# A helical minibinder against a DUF2190 family protein

A valine in a surface loop, its hydrocarbon side chain set among aspartates and a glutamine, was the most distinctive residue of this site. The target was a DUF2190 family protein from Chitinophagaceae, or possibly one domain of it, and the binder was a helical protein of 66 residues.

Target sequence: MLNQIQSGYSLQLAAPADGVVGGQMYGVGNFIGVVVADAAEGEQFTLVIKGAFDAVKKKAGEAWSQGDALYYSADDGLTKTAGADPVLPLAGYAYADAASADVVGSILLK

Starting binder: GLSLENLTASERRTVRYLRNEYTRIKRLLRRGNVEGARKELREIKKHPHIFRLFLLVMREMMKEEQ

Computed backbone of the complex, before any changes:
Amino acid sequence: MLNQIQSGYSLQLAAPADGVVGGQMYGVGNFIGVVVADAAEGEQFTLVIKGAFDAVKKKAGEAWSQGDALYYSADDGLTKTAGADPVLPLAGYAYADAASADVVGSILLK
Amino acid sequence: GLSLENLTASERRTVRYLRNEYTRIKRLLRRGNVEGARKELREIKKHPHIFRLFLLVMREMMKEEQ
Repeated sequence: MLNQIQSGYSLQLAAPADGVVGGQMYGVGNFIGVVVADAAEGEQFTLVIKGAFDAVKKKAGEAWSQGDALYYSADDGLTKTAGADPVLPLAGYAYADAASADVVGSILLK
Repeated sequence: GLSLENLTASERRTVRYLRNEYTRIKRLLRRGNVEGARKELREIKKHPHIFRLFLLVMREMMKEEQ
């Protein structure tokens, strides 16, 4: 494949001002994923945009059913509510049920 | 009582997330972003059981840093 850059499961990005921590979710526009490893401001890091992940931040007060569409908010984590002004980007789908009071959940990335 | 040695599966997943949060809060404080650190702590404190887990996580991670 002469014009292929990579398989398309990850991105190489520069870490923001406050850095990134491995296992956190992170978004660049419509690219939503999970950070592979800690990186300080300006360091390159890998964002995985495919796969299933547990222990990711969930907005408390919303119960999830497997298959629910999940949207990414940097402040609140994953939510079932896409909102408006702005509409939150789709991150993926609930990989498993989660209780309303849970602060983490499982996602299958889109 | 509550200990890191006797957690449910759900609590173990929460602890993994809270370890990441401790690392994030520490980084925010080192960079002088006190308001960012307060915001993260306030969110954790809203949930009493999560906050208890966080205190255990923090104590364990501080030992690891010794």

Every structure and every change in binding described here was computed, not measured. Each step introduced substitutions into the binder and was compared with the reference, the best design up to that point.

## Step 1: Thr23Val

Thr23, in the binder's first helix, packed against target Val21. With valine in its place, predicted affinity was essentially unchanged, and the starting design remained the reference. Valine, similar in shape, kept the contact, suggesting that the threonine hydroxyl contributed little.

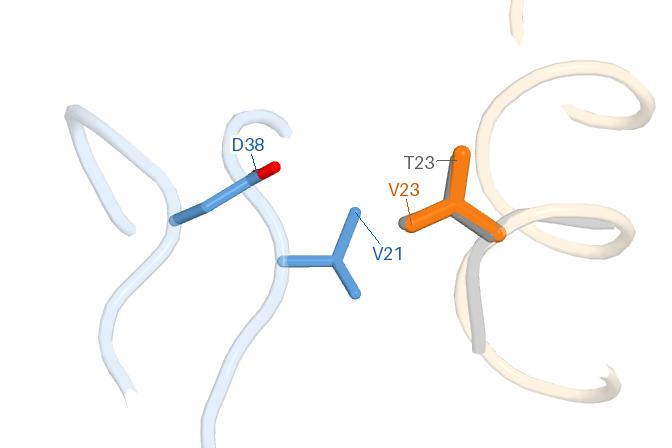
Thr23Val beside target Val21 and Asp38, with the old side chain gray, the new one orange and target residues blue. The close-ups each come from a single predicted structure, whose polar contacts are dashed; only those that persist from model to model count as bonds in the text.

## Step 2: Asn33Asp + Glu40His

Asn33, in a binder loop, hydrogen-bonded to target Asp18, while Glu40, in the second helix, grazed target Lys57. The variant ranked far lower and was dropped. No reliable complex was predicted. A carboxylate facing Asp18 may have been repelled, although the histidine could also have contributed.

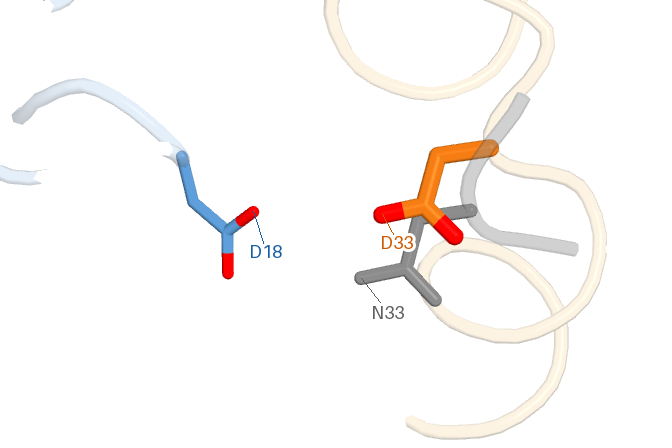
Asn33Asp near target Asp18.

## Step 3: Arg16His

Arg16, in the first helix, formed a salt bridge with target Asp54 and rested against target Ala55. Histidine was predicted to weaken binding and was not kept. It retained the Ala55 contact but lost the salt bridge, probably because it is shorter and mostly uncharged.

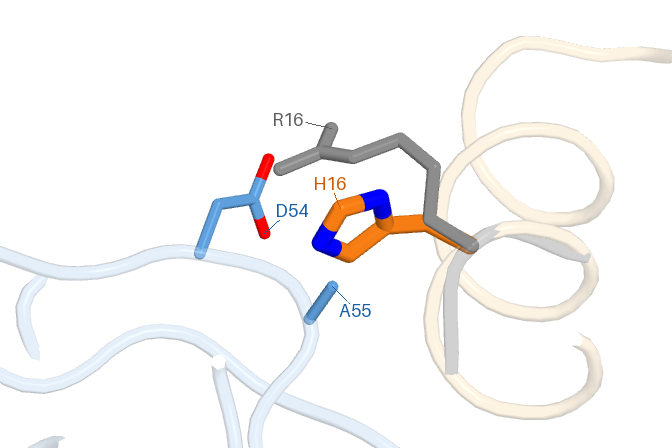
Arg16His with target Asp54 and Ala55.

## Step 4: Arg24Glu + Arg27Phe

In the first helix, Arg24 hydrogen-bonded to target Gln24. Arg27 lay against target Asp18 and hydrogen-bonded to the backbone of target Val20 and Ala39. The variant was more likely to bind, by the model, and became the reference.

Glu24 kept the hydrogen bond and also packed against target Gln24, while Phe27 settled on target Val21 and Asp38. Binder Asn20 and Glu21 gained contacts with target Gln24, although Asn20 lost its hydrogen bond to the target Gly22 backbone and binder Arg31 its salt bridge to target Asp18. Covering the valine with a ring may have helped, but neither substitution was tested alone.

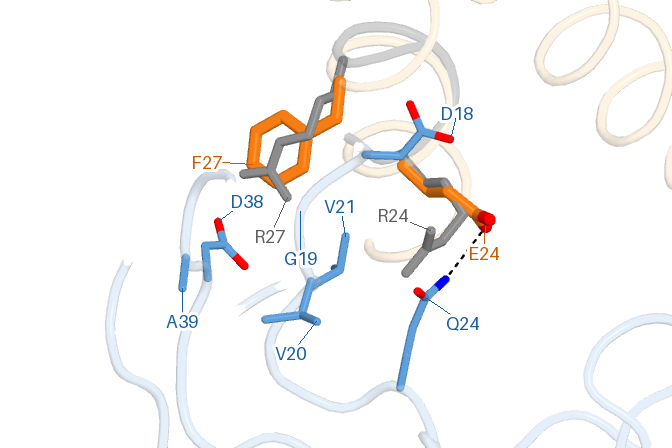
Arg27Phe and Arg24Glu among target Asp18, Val21, Gln24 and Asp38.

## Step 5: Thr23Gln + Glu24Trp

Thr23 touched target Val21, and Glu24 met target Gln24 through packing and a hydrogen bond. Predicted affinity fell steeply, and the reference stood. The model found no dependable arrangement of the chains. Tryptophan may have been too bulky, though its effect could not be separated from the glutamine's.

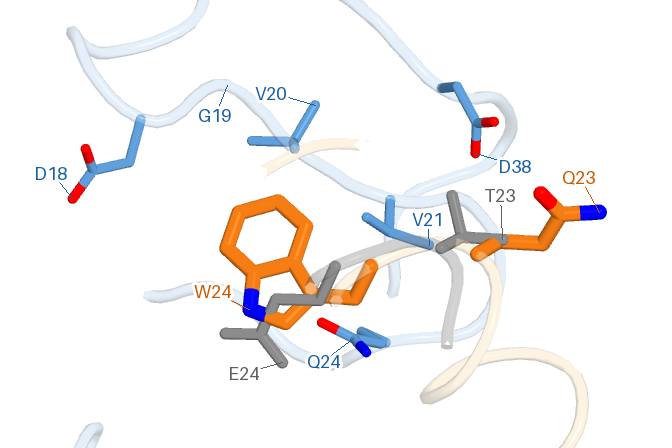
Glu24Trp and Thr23Gln near target Val21, Gln24 and Asp38.

## Step 6: Thr23Arg

Arginine replaced the threonine resting on target Val21. The design ranked level with the reference and was not adopted. Arg23 kept that contact, hydrogen-bonded to the target Gly22 backbone and formed a salt bridge with target Asp38. These additions did not account for the flat result, although immobilizing and desolvating a long, charged side chain can offset such gains.

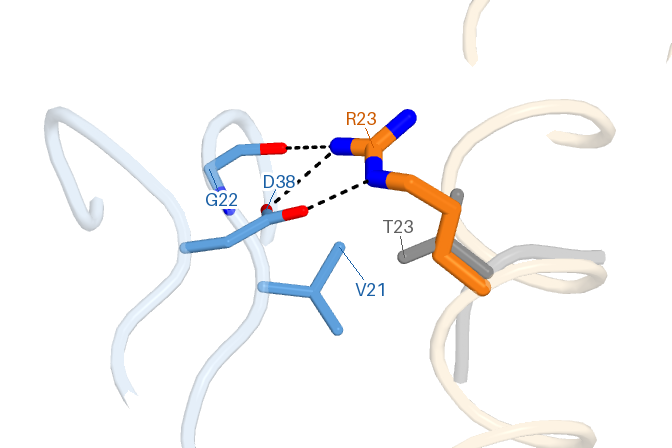
Thr23Arg with target Val21, Gly22 and Asp38.

## Step 7: Glu21Arg + His47Arg

Glu21, in the first helix, hydrogen-bonded to target Gln24, and His47, in a loop, packed against target Val103. The pair was predicted to weaken binding greatly and was discarded. The binder's placement became uncertain. Either arginine might have disrupted a contact suited to a shorter side chain.

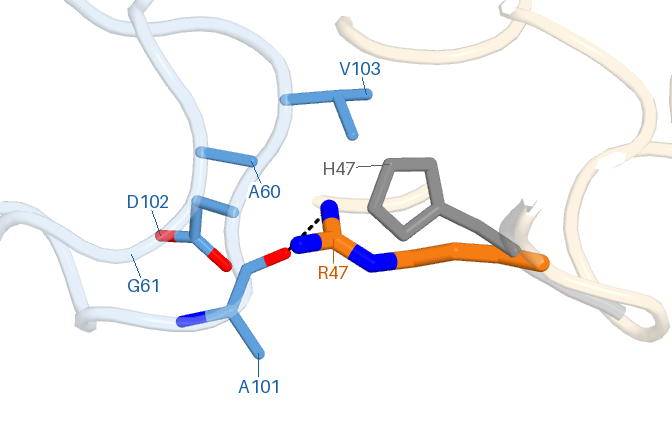
His47Arg near target Ala60, Asp102 and Val103.

## Step 8: Thr14Lys + Asn33Tyr

Thr14, in the first helix, only brushed target Val103 and Val104, while Asn33 hydrogen-bonded to target Asp18. By the model, this variant was far less likely to bind, so it was set aside. No convincing complex emerged. As in step 2, the asparagine's hydrogen bond was a plausible casualty, but a second substitution again clouded the cause.

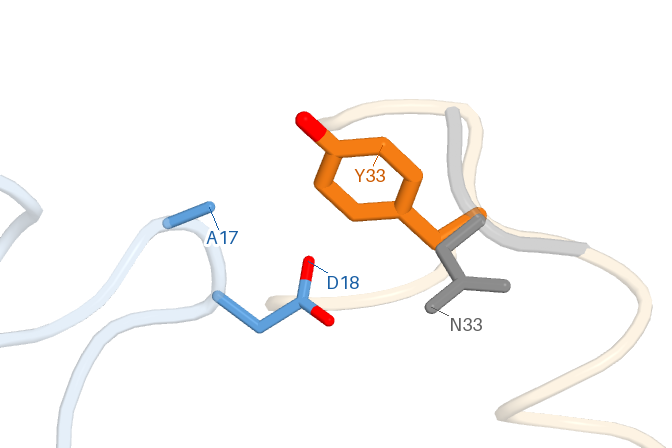
Asn33Tyr, laid onto the earlier design's pose, near target Ala17 and Asp18.

## Step 9: Asn20Glu + Phe27Ser

Both first-helix residues packed against target Val21, with Asn20 also touching target Gln24 and Phe27 target Asp38. The variant ranked far below the reference and was abandoned. Its binding mode was unresolved. Serine would cover little of the valine, and glutamate would bring charge beside it, so either could have been costly.

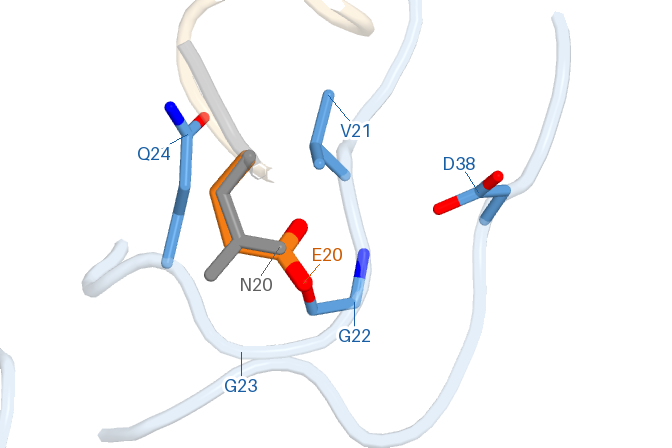
Asn20Glu, laid onto the earlier design's pose, near target Val21, Gly22 and Gln24.

## Step 10: Asn20Pro

Proline replaced the asparagine lying against target Val21 and Gln24. Predicted affinity was much lower, and the reference was retained. The model could not place the binder with confidence. Proline lacks asparagine's side-chain amide and a backbone NH, so it may have both removed contacts and distorted the helix.

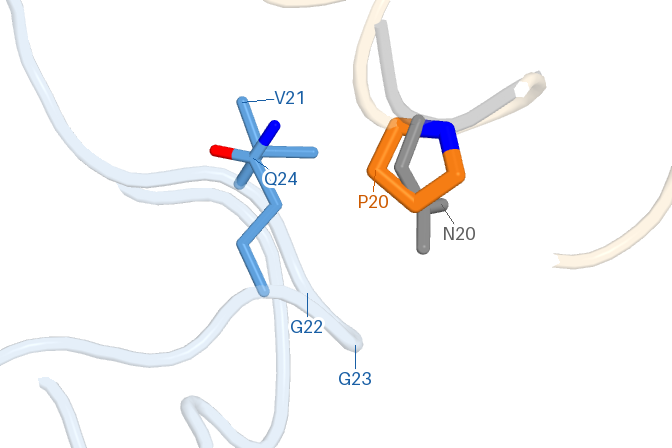
Asn20Pro, laid onto the earlier design's pose, beside target Val21 through Gln24.

## Step 11: Asn20Leu + Arg31His

Asn20 sat against target Val21 and Gln24, while Arg31, further along the helix, lightly touched target Ala17, Asp18 and Glu41. Together the substitutions were predicted to weaken binding sharply, and neither was kept. No trustworthy interface remained. Leucine suits a helix, so a need for the compact polar amide would fit all the replacements of Asn20, though the histidine might also have been responsible here.

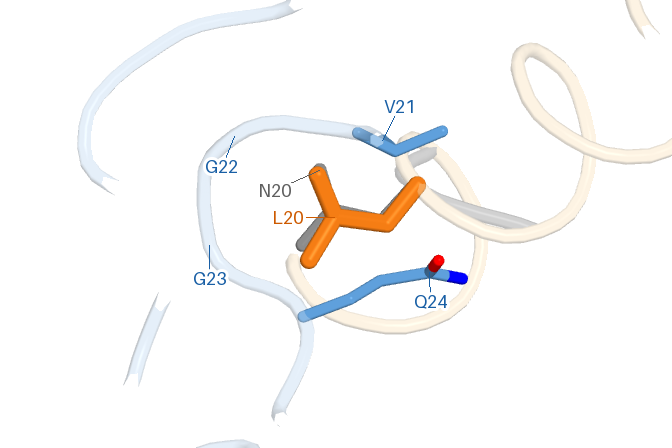
Asn20Leu, laid onto the earlier design's pose, beside target Val21 through Gln24.

## Step 12: Arg31Tyr

Arg31, in marginal contact with target Ala17, Asp18 and Glu41, was replaced alone. The tyrosine variant ranked far lower and was not carried forward. It lacked a well-defined complex, which such slight contacts did not explain. Positive charge near the acidic residues may have mattered, and histidine would largely have removed it too.

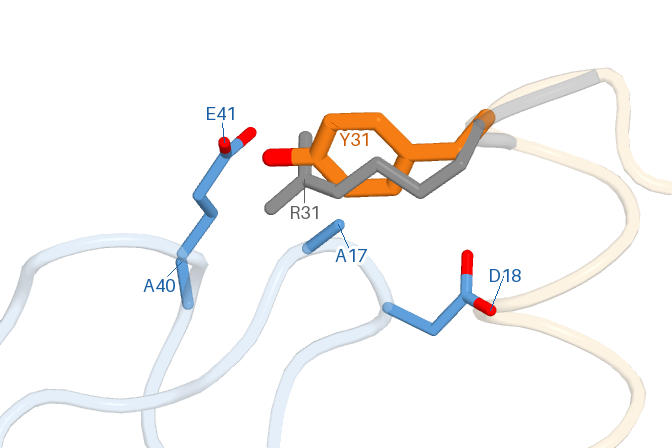
Arg31Tyr, laid onto the earlier design's pose, near target Ala17, Asp18 and Glu41.

## Step 13: Lys39Gln + Ile50Pro

Lys39, in the second helix, formed a salt bridge with target Asp75, and Ile50, in the third, packed against target Val103. The model judged binding far less likely, leaving the reference in place. The chains had no reliable arrangement. Loss of the charge pair, disruption of the helix by proline, or both could have been the cause.

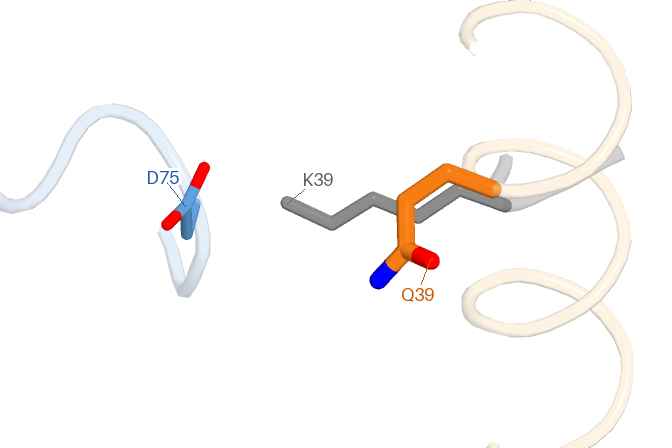
Lys39Gln, laid onto the earlier design's pose, near target Asp75.

## Step 14: Glu24Met

Glu24 lay against target Gln24 and hydrogen-bonded to it. Methionine was predicted to strengthen binding, and this design became the reference. Met24 gave up the hydrogen bond but packed against both target Gln24 and Val21. A flexible nonpolar side chain probably suited the valine's surroundings better than a carboxylate did.

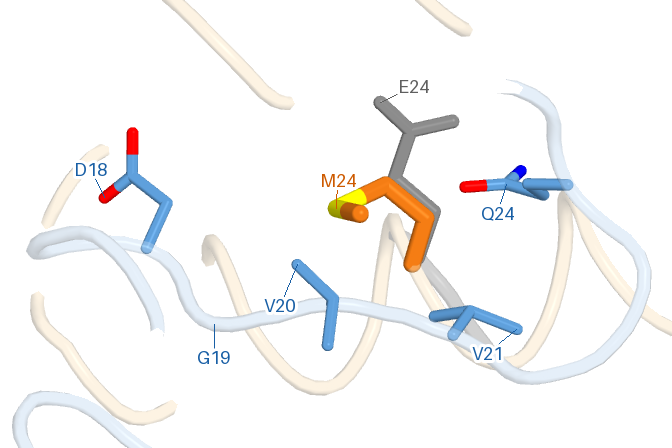
Glu24Met with target Val20, Val21 and Gln24.

## Step 15: Tyr17Phe + Leu28Lys

In the first helix, Tyr17 packed against target Lys57 and Val104, and Leu28 against target Asp18. Predicted affinity was higher, making this variant the new reference. Phe17 kept the tyrosine's contacts, Lys28 added a salt bridge to Asp18, and binder Met24 exchanged target Gln24 for Val20. The charge pair was an attractive explanation, but removal of the tyrosine hydroxyl may also have helped.

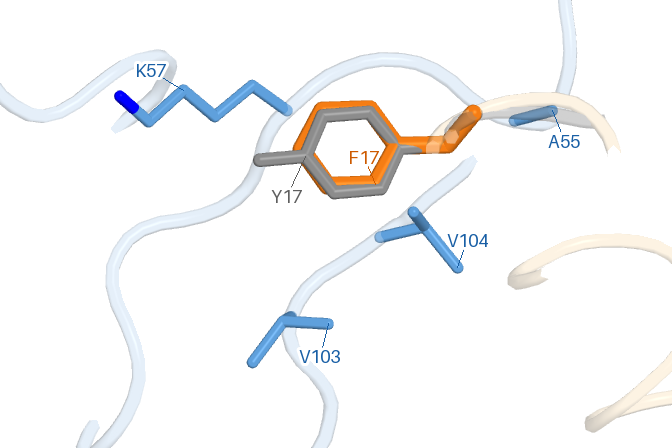
Tyr17Phe with target Ala55, Lys57, Val103 and Val104.

## Step 16: Met24Phe

Met24 now rested on target Val20 and Val21. Phenylalanine made no appreciable difference to predicted affinity, and methionine stayed. The ring touched target Asp18, Val21 and Gln24, suggesting that either nonpolar side chain could cover the valine adequately.

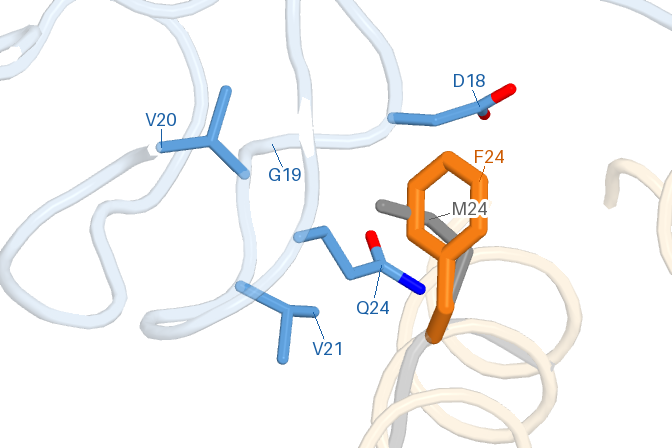
Met24Phe among target Asp18, Val20, Val21 and Gln24.

## Step 17: Arg13Met

Arg13, in the first helix, packed against target Asp54. The methionine variant was about as likely to bind, by the model, and the reference did not change. Met13 touched target Asp54, Ala55 and Val104, and binder Phe17 also reached Ala55. Arg13 had formed no salt bridge, which may explain why its charge was dispensable.

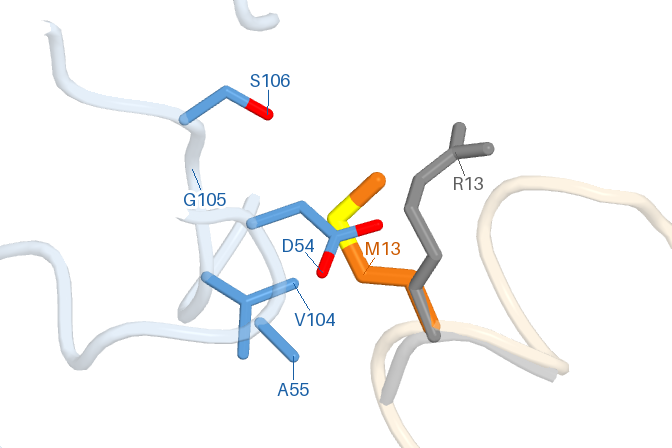
Arg13Met with target Asp54, Ala55 and Val104.

## Step 18: Phe27Tyr + Asn33Asp

Phe27 packed against target Val21 and Asp38, and Asn33 hydrogen-bonded to target Asp18. The variant ranked much lower and was dropped. Tyr27 merely skimmed Asp18, Asp33 placed its negative charge close to that same aspartate, and binder Asn20 and Glu21 lost their contacts with target Gln24. Repulsion would fit step 2 as well, although lost ring packing may have shared the cost.

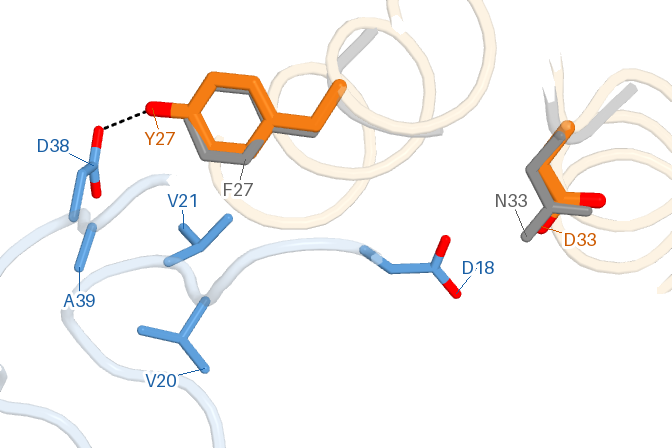
Phe27Tyr and Asn33Asp among target Asp18, Val21 and Asp38.

## The resulting design

The best design came from step 15 and carried Tyr17Phe + Arg24Met + Arg27Phe + Leu28Lys. It ranked far higher than the start, with a confidently predicted interface in which binder Asn20 again hydrogen-bonded to the target Gly22 backbone.

Final binder: GLSLENLTASERRTVRFLRNEYTMIKFKLRRGNVEGARKELREIKKHPHIFRLFLLVMREMMKEEQ

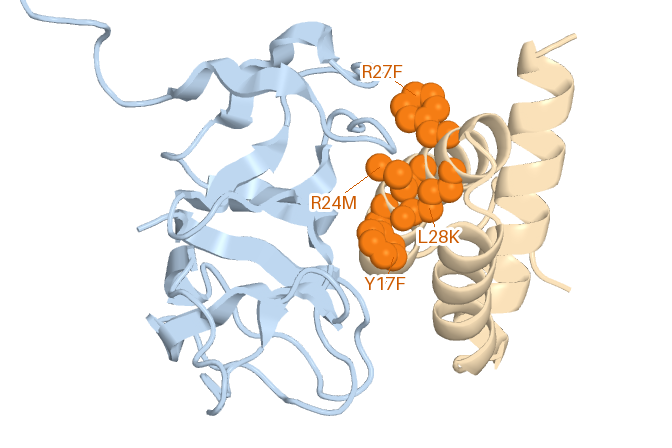
The final complex, with the target pale blue, the binder pale orange and side chains that differ from the start as orange spheres.

## What this target wants

The predictions favored nonpolar cover around target Val21, from methionine or phenylalanine at binder position 24 and phenylalanine at 27, with a compact asparagine at 20. Around target Asp18 they favored positive charge and hydrogen-bond donors, supplied by binder Lys28, Arg31 and Asn33. Binder Arg16 was preferred to histidine opposite target Asp54. Of these preferences, only those at 16, 20, 24 and 31 rested on single substitutions.

Binder Phe17 against target Lys57 and Val104, Glu21 against target Gln24, Lys39 against target Asp75, and His47 and Ile50 against target Val103 completed the modelled interface, though none was varied alone. Binder positions 13 and 23 tolerated both nonpolar residues and arginine, and extra contacts there brought no predicted gain.

The predictions argued against proline within the helices, replacement of binder Asn20 and loss of the arginines at 16 and 31. Less certainly, they disfavored an acidic residue facing target Asp18, tryptophan at binder position 24, and serine or tyrosine at 27.